# Nanobody design review: a bacterial DUF4160 domain-containing protein

Target, a DUF4160 domain-containing protein: MPTVHREDGFNVIIYPNDHLPSHVHVIKGGGQVIIKLGSETEPPSLSQVYGDISNKEVVKALKIVATHQLKLITAWRTIHG

Starting nanobody, numbered sequentially along its chain: EVQLVESGGGVVQPGGSLRLSCAASGFTISNQFLYWYRQAAGIERELIASIYSDDDTDYVDSVKGRFTISRDNSENTMYLQMNSLRAEDTGLYYCAANVRAGRGSGEYETYWGQGTLVTVSS

Structure prediction before any mutation:
């Protein structure tokens, strides 16, 4: 299961069998946030929140993905090709 | 119909201040994730500030200590107070919201405003 980025206890994961639109799973502790990656012209956006994760952690997860958006889009394309 | 309308952009000298407003309609802003993004010419849109509650705010390092995100639930409006403005703060500023798709759902929909232009020049 490829973790493509780790930061501050957050694991950003791209599953090889996931479908468009491009997205990541951000796991922190007992919770998970699904974030659509967007594109070179569209920023990431929150899609789903599951499990035991605080609103502060959800905000942080979105910030992490937004900061690394281009790398994550590149990783999605490499994995799903 | 959900709408976000930014206002308050303009031309300001370096070191100056502006306050941007984001008026929301079609939903109440309480208990929603709200954001400010900006976009300089030739650069991708950058998340700069976010708020869920008065205590659940976050900023990128380049604006920490200079910008303050806030909201007024009674006016259904979010704000960005921008102080000590620099030339690199020039850009189109957008507000955005992640609105719950339904009660009991973990799903969100994203809405964007049209943007308001901030120009910092002498």
């Amino acid at each position: 299961m490829p973790t493509v980025h780790r930061e501050d206890g957050f694991n950003v994961i791209i599953y090889p069998n996931d479908h468009l639109p491009s997205h990541v799973h951000v796991i922190k502790g007992g919770g998970q946030v699904i974030i659509k990656l967007g594109s070179e012209t569209e920023p990431p956006s929150l899609s789903q929140v599951y499990g035991d994760i605080s609103n502060k952690e959800v905000v942080k997860a979105l910030k992490i993905v937004a900061t690394h958006q281009l790398k994550l889009i590149t990783a999605w394309r490499t994995i799903h090709g | 119909e959900v709408q976000l309308v930014e206002s308050g952009g303009g031309v300001v000298q370096p070191g100056g201040s502006l306050r941007l407003s984001c008026a929301a309609s079609g939903f109440t802003i309480s208990n929603q994730f709200l954001y400010w993004y900006r976009q300089a010419a030739g650069i991708e849109r950058e998340l700069i500030a976010s708020i869920y509650s008065d205590d659940d705010t976050d900023y990128v390092d380049s604006v920490k200590g200079r910008f303050t995100i806030s909201r007024d639930n009674s006016e259904n409006t979010m704000y960005l107070q921008m102080n000590s403005l620099r030339a690199e703060d020039t850009g189109l500023y957008y507000c955005a919201a992640n609105v719950r798709a339904g009660r009991g759902s973990g799903e969100y929909e994203t809405y964007w405003g049209q943007g308001t232009l901030v120009t910092v020049s002498s």

Every structure and effect described here is computationally predicted rather than measured.

## CDR2 at the helix, CDR3 at the strand

The first variant, Tyr52→Gln/Asn98→Thr, ranks about level with the starting design, which remains the reference. In CDR2, Tyr52 lies against target Asn55 and hydrogen-bonds to it; glutamine loses that bond but also reaches target Val59. In CDR3, threonine meets target Leu46 as asparagine did. Framework Tyr37 loses its hydrogen bond to the backbone of target Pro44.

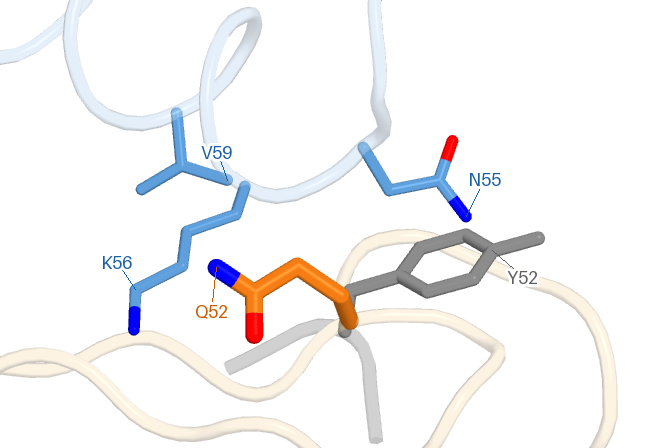
Tyr52→Gln, with the old side chain in gray, the new one in orange, and target Asn55, Lys56 and Val59 in blue. Throughout, dashed lines are the polar contacts of just the one model drawn; the discussion ignores those that don't recur across predictions.

Ser53→Asn/Gly106→Asn ranks far higher and becomes the reference. Gly106 in CDR3 pairs with target Val49 through a backbone hydrogen bond, and asparagine keeps it while laying a side chain against target Tyr50. Position 53 has no steady target contact in either form, so the Tyr50 contact is the likelier cause, although the swaps are not tested apart. The binder's Tyr37 again loses its hydrogen bond, which therefore seems dispensable.

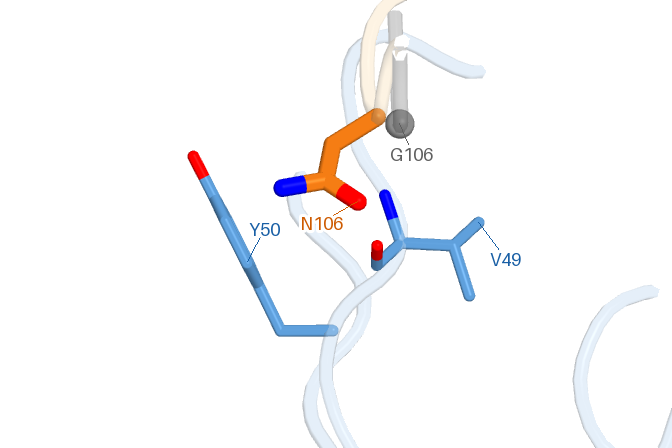
Gly106→Asn beside target Val49 and Tyr50.

Tyr59→Gly/Tyr108→Ser is predicted to destabilize the complex greatly. In the reference, Tyr59 only grazes target Lys63, whereas Tyr108 covers target Leu46 and Val49 and pairs with the backbone of target Ser47. The variant cannot be placed reliably. Serine may be too small to cover those hydrophobic residues, and glycine may loosen CDR2.

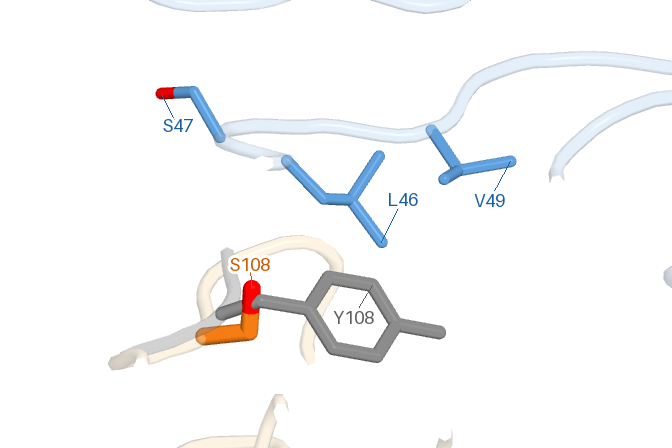
Tyr108→Ser laid onto the reference pose, with target Leu46, Ser47 and Val49.

## The helix face and neighbouring Leu46

Phe33→Thr/Tyr52→Arg ranks far below the reference. Phe33 in CDR1 spans the target's strand and helix, touching Leu46, Asn55, Val58 and Val59, while Tyr52 rests on target Asn55. No dependable arrangement emerges for the variant. Losing the bridging ring is a plausible cause, as is bringing a positive charge near target Lys56.

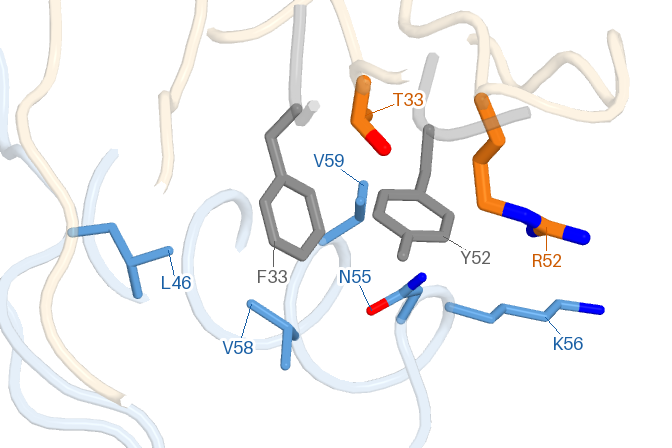
Phe33→Thr/Tyr52→Arg with target Leu46, Asn55, Lys56, Val58 and Val59.

With Tyr52→Ser/Asp58→Ser, the design ranks lower. Ser52 still meets target Asn55. Asp58, also in CDR2, forms a salt bridge with target Lys63, but its neutral replacement only brushes that lysine and target Val59. The missing charge pair probably contributes to the drop.

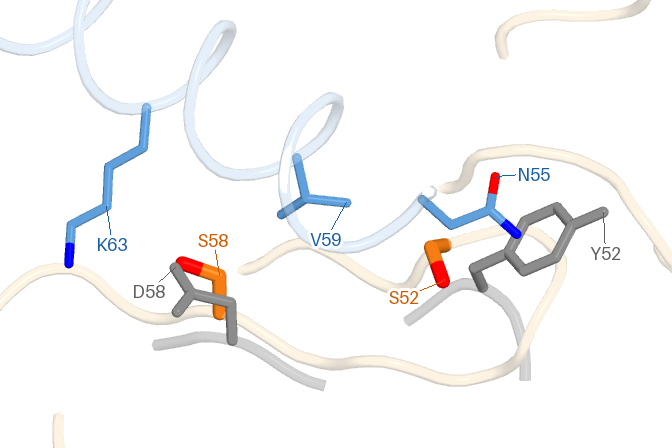
Tyr52→Ser/Asp58→Ser facing target Asn55, Val59 and Lys63.

Asp58→Gly/Asn98→Gln is predicted to destabilize the complex. Glycine gives up the salt bridge and has no lasting target contact, while Gln98 retains the contact with target Leu46. This again points to Asp58, though the longer side chain at 98 may share the cost.

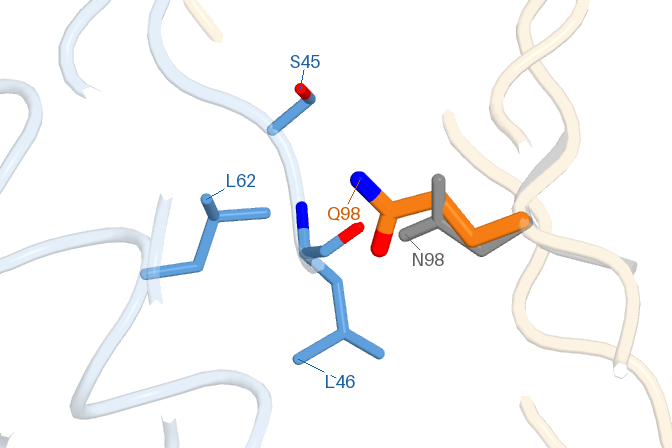
Asn98→Gln near target Ser45, Leu46 and Leu62.

On its own, Asn98→Tyr ranks lower. Asparagine touches just target Leu46; tyrosine also reaches target Ser45 and Leu62 and hydrogen-bonds to the backbone of target Pro44. These added contacts do not explain the loss, although a large ring may crowd the site.

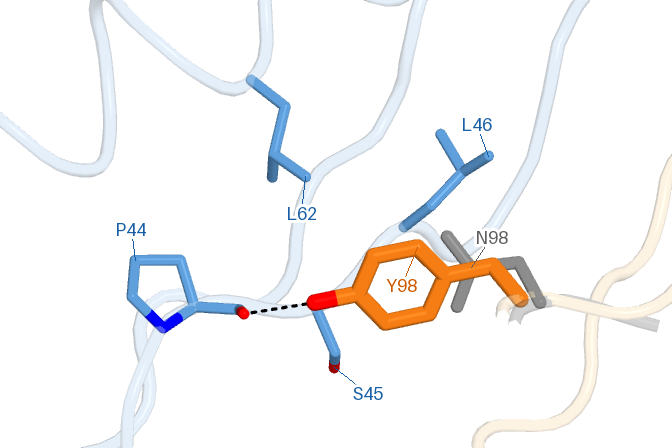
Asn98→Tyr among target Pro44, Ser45, Leu46 and Leu62.

## The strand edge

Gln32→Asn/Tyr108→Phe is predicted to stabilize the complex, and both swaps pass into the new reference. Position 32 in CDR1 has no steady target contact before or after. Phenylalanine preserves tyrosine's packing against target Leu46 and Val49 and its backbone bond to target Ser47. Dropping the hydroxyl might suit this nonpolar patch, but the unchanged contacts cannot show which swap helps.

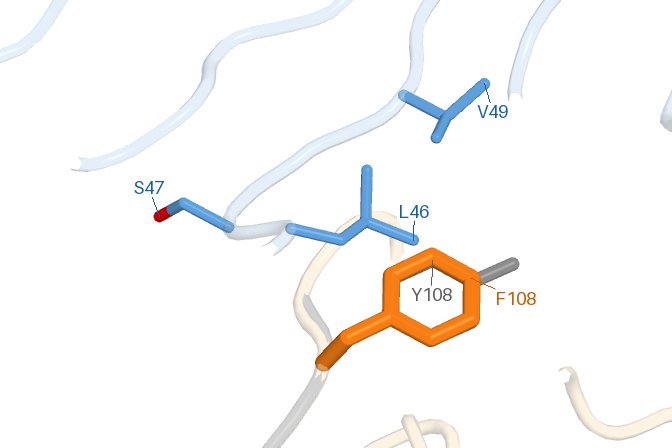
Tyr108→Phe over target Leu46, Ser47 and Val49.

Glu107→Thr/Phe108→Tyr leaves the ranking essentially unchanged, and the reference stands. Glu107 lies against target Gln48, whereas threonine only skims that residue and target Ser47. Tyrosine makes the same contacts as phenylalanine. Either both swaps are nearly neutral, or removing the glutamate offsets a cost of restoring the hydroxyl.

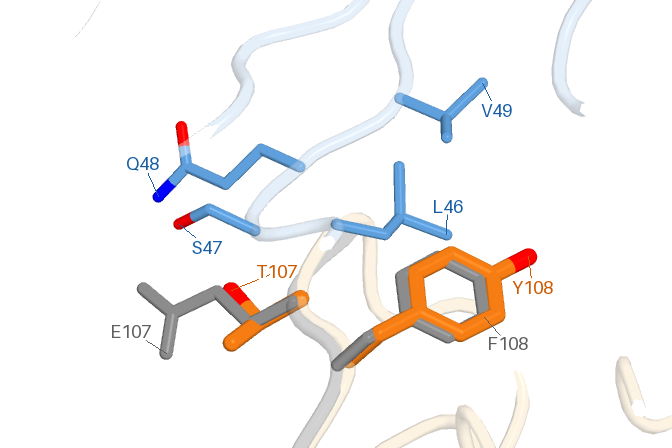
Glu107→Thr/Phe108→Tyr along target Leu46, Ser47, Gln48 and Val49.

## The hydrophobic patch between strand and helix

Phe33→Leu/Asn98→Tyr ranks far lower. Both original residues touch target Leu46, with Phe33 extending to the helix, and the variant has no reliably predicted position. Tyr98 was already unfavorable alone, and removing the ring at 33 may compound the disturbance.

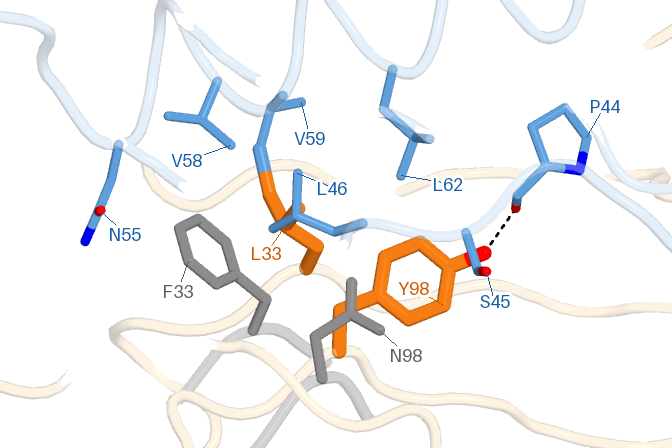
Phe33→Leu/Asn98→Tyr with target residues including Pro44, Leu46, Val58 and Leu62.

The single swap Phe33→Ile is predicted to destabilize the complex. Isoleucine keeps target Asn55 and Val59 but no longer reaches target Leu46 or Val58, and the binder's Tyr59 loses its backbone hydrogen bond to target Lys63. New contacts from binder Tyr35, Leu47 and Asp56 to the helix do not compensate. Hydrophobicity alone appears insufficient without the ring's reach.

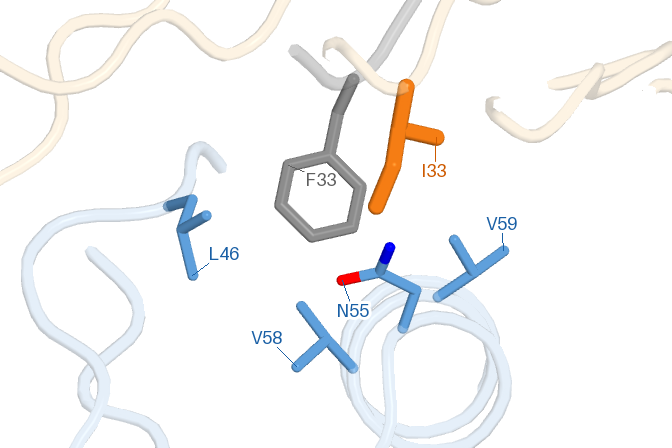
Phe33→Ile against target Leu46, Asn55, Val58 and Val59.

Asn106→Gly/Phe108→Thr falls far down the ranking. It removes the side chain lying on target Tyr50 and the ring covering target Leu46 and Val49, and the prediction finds no trustworthy placement. Both replacements could in principle form the same backbone bonds, which suggests that strand pairing needs support from side-chain packing.

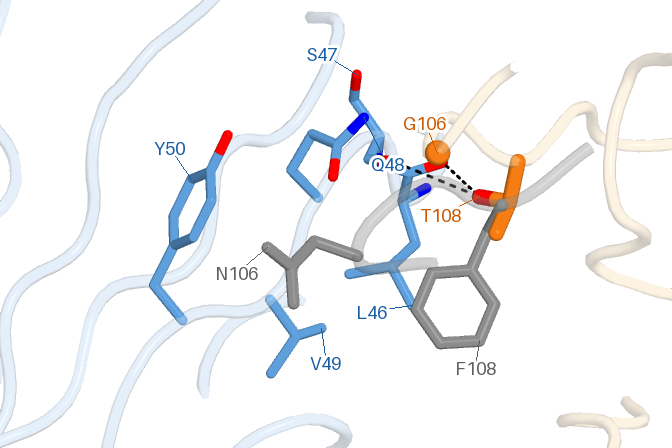
Asn106→Gly/Phe108→Thr along the target strand from Leu46 to Tyr50.

Asp56→Tyr/Asn98→Ile ranks below the reference. Asp56 in CDR2 has no steady partner, while tyrosine leans on target Lys56; Ile98 keeps the contact with target Leu46. Framework Leu47 gains target Lys63 and Ala66, but binder Phe33 loses target Leu46 and binder Thr110 loses target Ser45. Trading strand contacts for helix contacts may be what costs this variant.

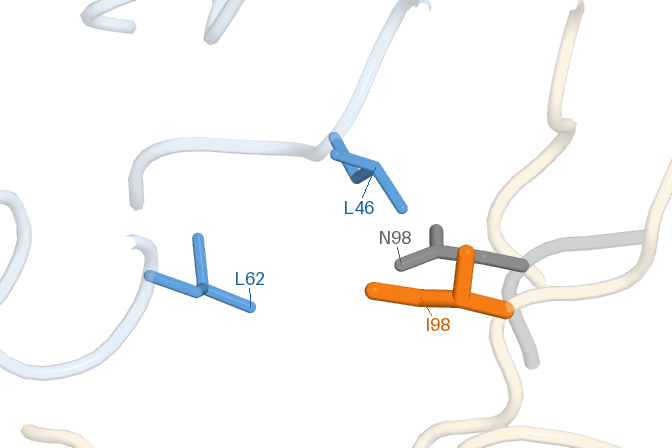
Asn98→Ile beside target Leu46 and Leu62.

For Phe33→Leu/Asn106→Gln, the prediction is a less stable complex. Gln106 preserves the backbone bond to target Val49 and the contact with target Tyr50. Leu33 holds target Asn55 and Val58 but lets go of target Leu46 and Val59, making it the likelier source of the loss. Elsewhere in the binder, Tyr59 loses its bond to target Lys63, Ser50 gains target Val59, and Asp56 forms a salt bridge with target Lys56.

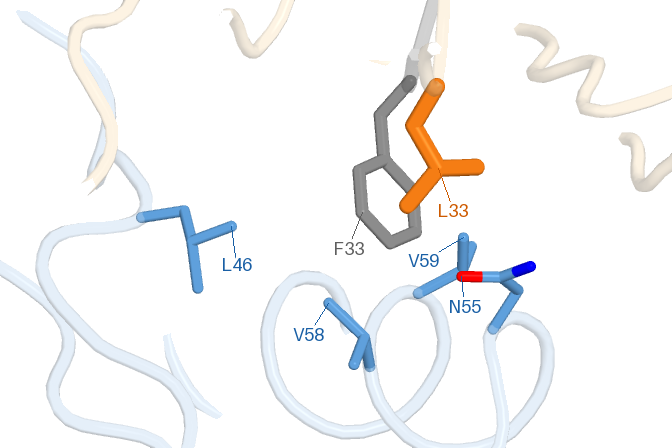
Phe33→Leu with target Leu46, Asn55, Val58 and Val59.

Tyr52→Thr/Phe108→Ile ranks lower. Both positions keep their target partners: Asn55 for threonine, and Leu46, Ser47 and Val49 for isoleucine. Binder Asn53 and Asp54 add hydrogen bonds to target Asn55, but binder Phe33 slips off target Leu46. The smaller side chains may let the nanobody settle differently, though neither swap can be singled out.

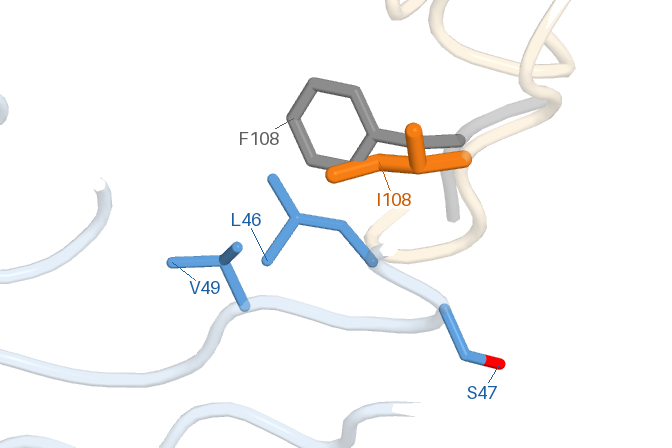
Phe108→Ile over target Leu46, Ser47 and Val49.

## Around target Gln48, Lys63 and Leu46

Glu107→Arg ranks higher and is carried forward as the reference. Arginine lies against target Gln48 as glutamate did. Binder Asn106 gains a further hydrogen bond to the backbone of target Val49, and binder Ser50 and Asp58 now touch target Val59. The gain belongs to this swap, but with no new salt bridge, it may reflect better seating of the whole interface.

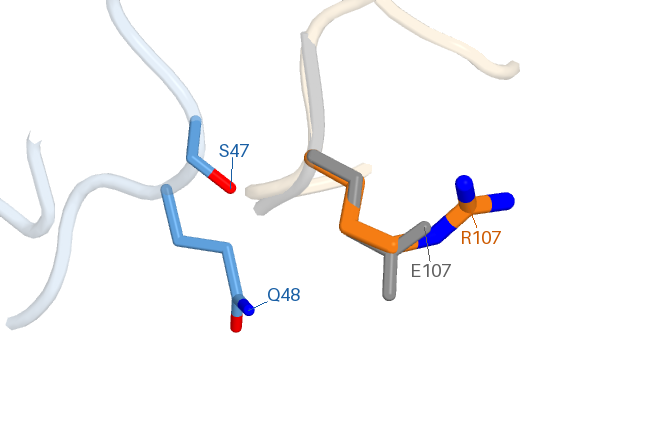
Glu107→Arg next to target Ser47 and Gln48.

Asp58→Ile is predicted to destabilize the complex severely. Isoleucine contacts target Val59 and Lys60 but abandons the salt bridge with target Lys63. The binder also loses its new Ser50 contact and extra Asn106 bond. Together with the serine and glycine variants, this isolated swap suggests that the charge pair matters more here than hydrophobic packing.

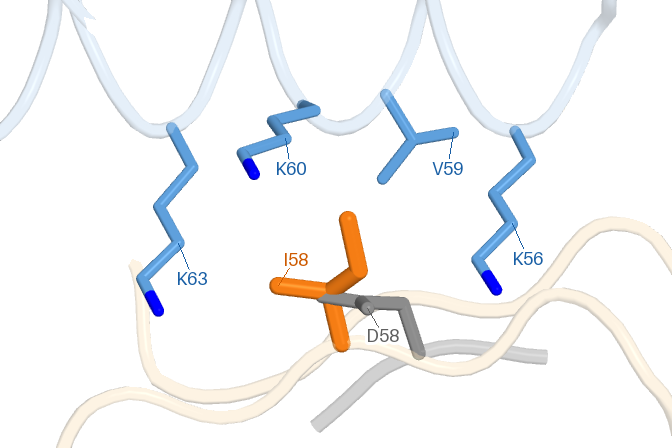
Asp58→Ile facing target Lys56, Val59, Lys60 and Lys63.

Applied to the current reference, Phe33→Ile ranks far lower. Of the ring's target partners, only Val59 remains. Binder Asn53 gains a hydrogen bond to target Asn55, but the contacts that arrived with Arg107 all disappear. The penalty is larger than in the earlier background, perhaps because that improved fit depends on the ring.

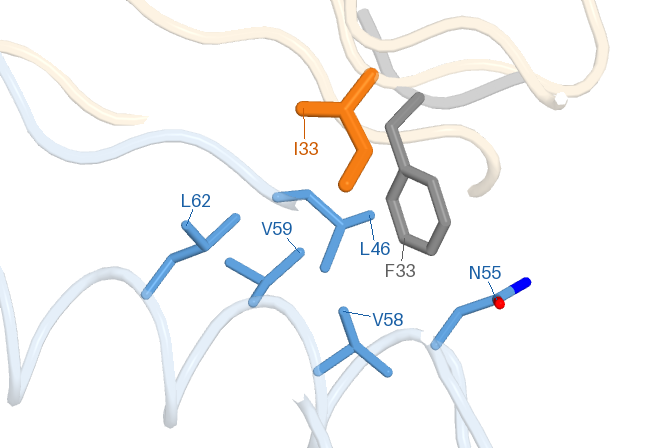
Phe33→Ile among target Leu46, Asn55, Val58, Val59 and Leu62.

## The whole interface

The best design carries Gln32→Asn/Ser53→Asn/Gly106→Asn/Glu107→Arg/Tyr108→Phe. It ranks far higher than the start, and its interface is predicted with moderate confidence.

Final sequence: EVQLVESGGGVVQPGGSLRLSCAASGFTISNNFLYWYRQAAGIERELIASIYNDDDTDYVDSVKGRFTISRDNSENTMYLQMNSLRAEDTGLYYCAANVRAGRGSNRFETYWGQGTLVTVSS

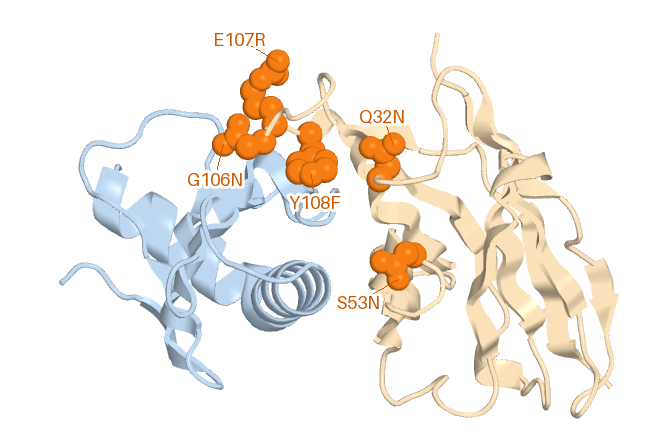
The final complex, with the target in pale blue, the binder in pale orange and the side chains that differ from the start as orange spheres.

The predictions favor a binder that holds the target's strand and helix together. Phe33 bridges them, and Phe108 covers target Leu46 and Val49, with tyrosine a workable alternative at 108. Along the strand, they favor backbone pairing from binder positions 106 and 108, asparagine at 106 against target Tyr50, and arginine at 107 against target Gln48. On the helix, they favor the negative charge of Asp58 opposite target Lys63. Binder Tyr35 on target Leu62, Thr110 on target Ser45, and framework Tyr37, Arg45 and Trp112 around target Pro43 also line the interface, though none is varied.

The swaps to avoid are those that replace the rings at 33 or 108 with aliphatic or small polar side chains, remove the acid at 58, or add bulk at 98, where asparagine or threonine appears to fit. Tyrosine or glutamine seems acceptable at 52, although that position changes only alongside others, and the swaps at 32 and 53 have no demonstrated benefit of their own. In these predictions, extra contacts elsewhere never make up for losing the link between binder position 33 and target Leu46.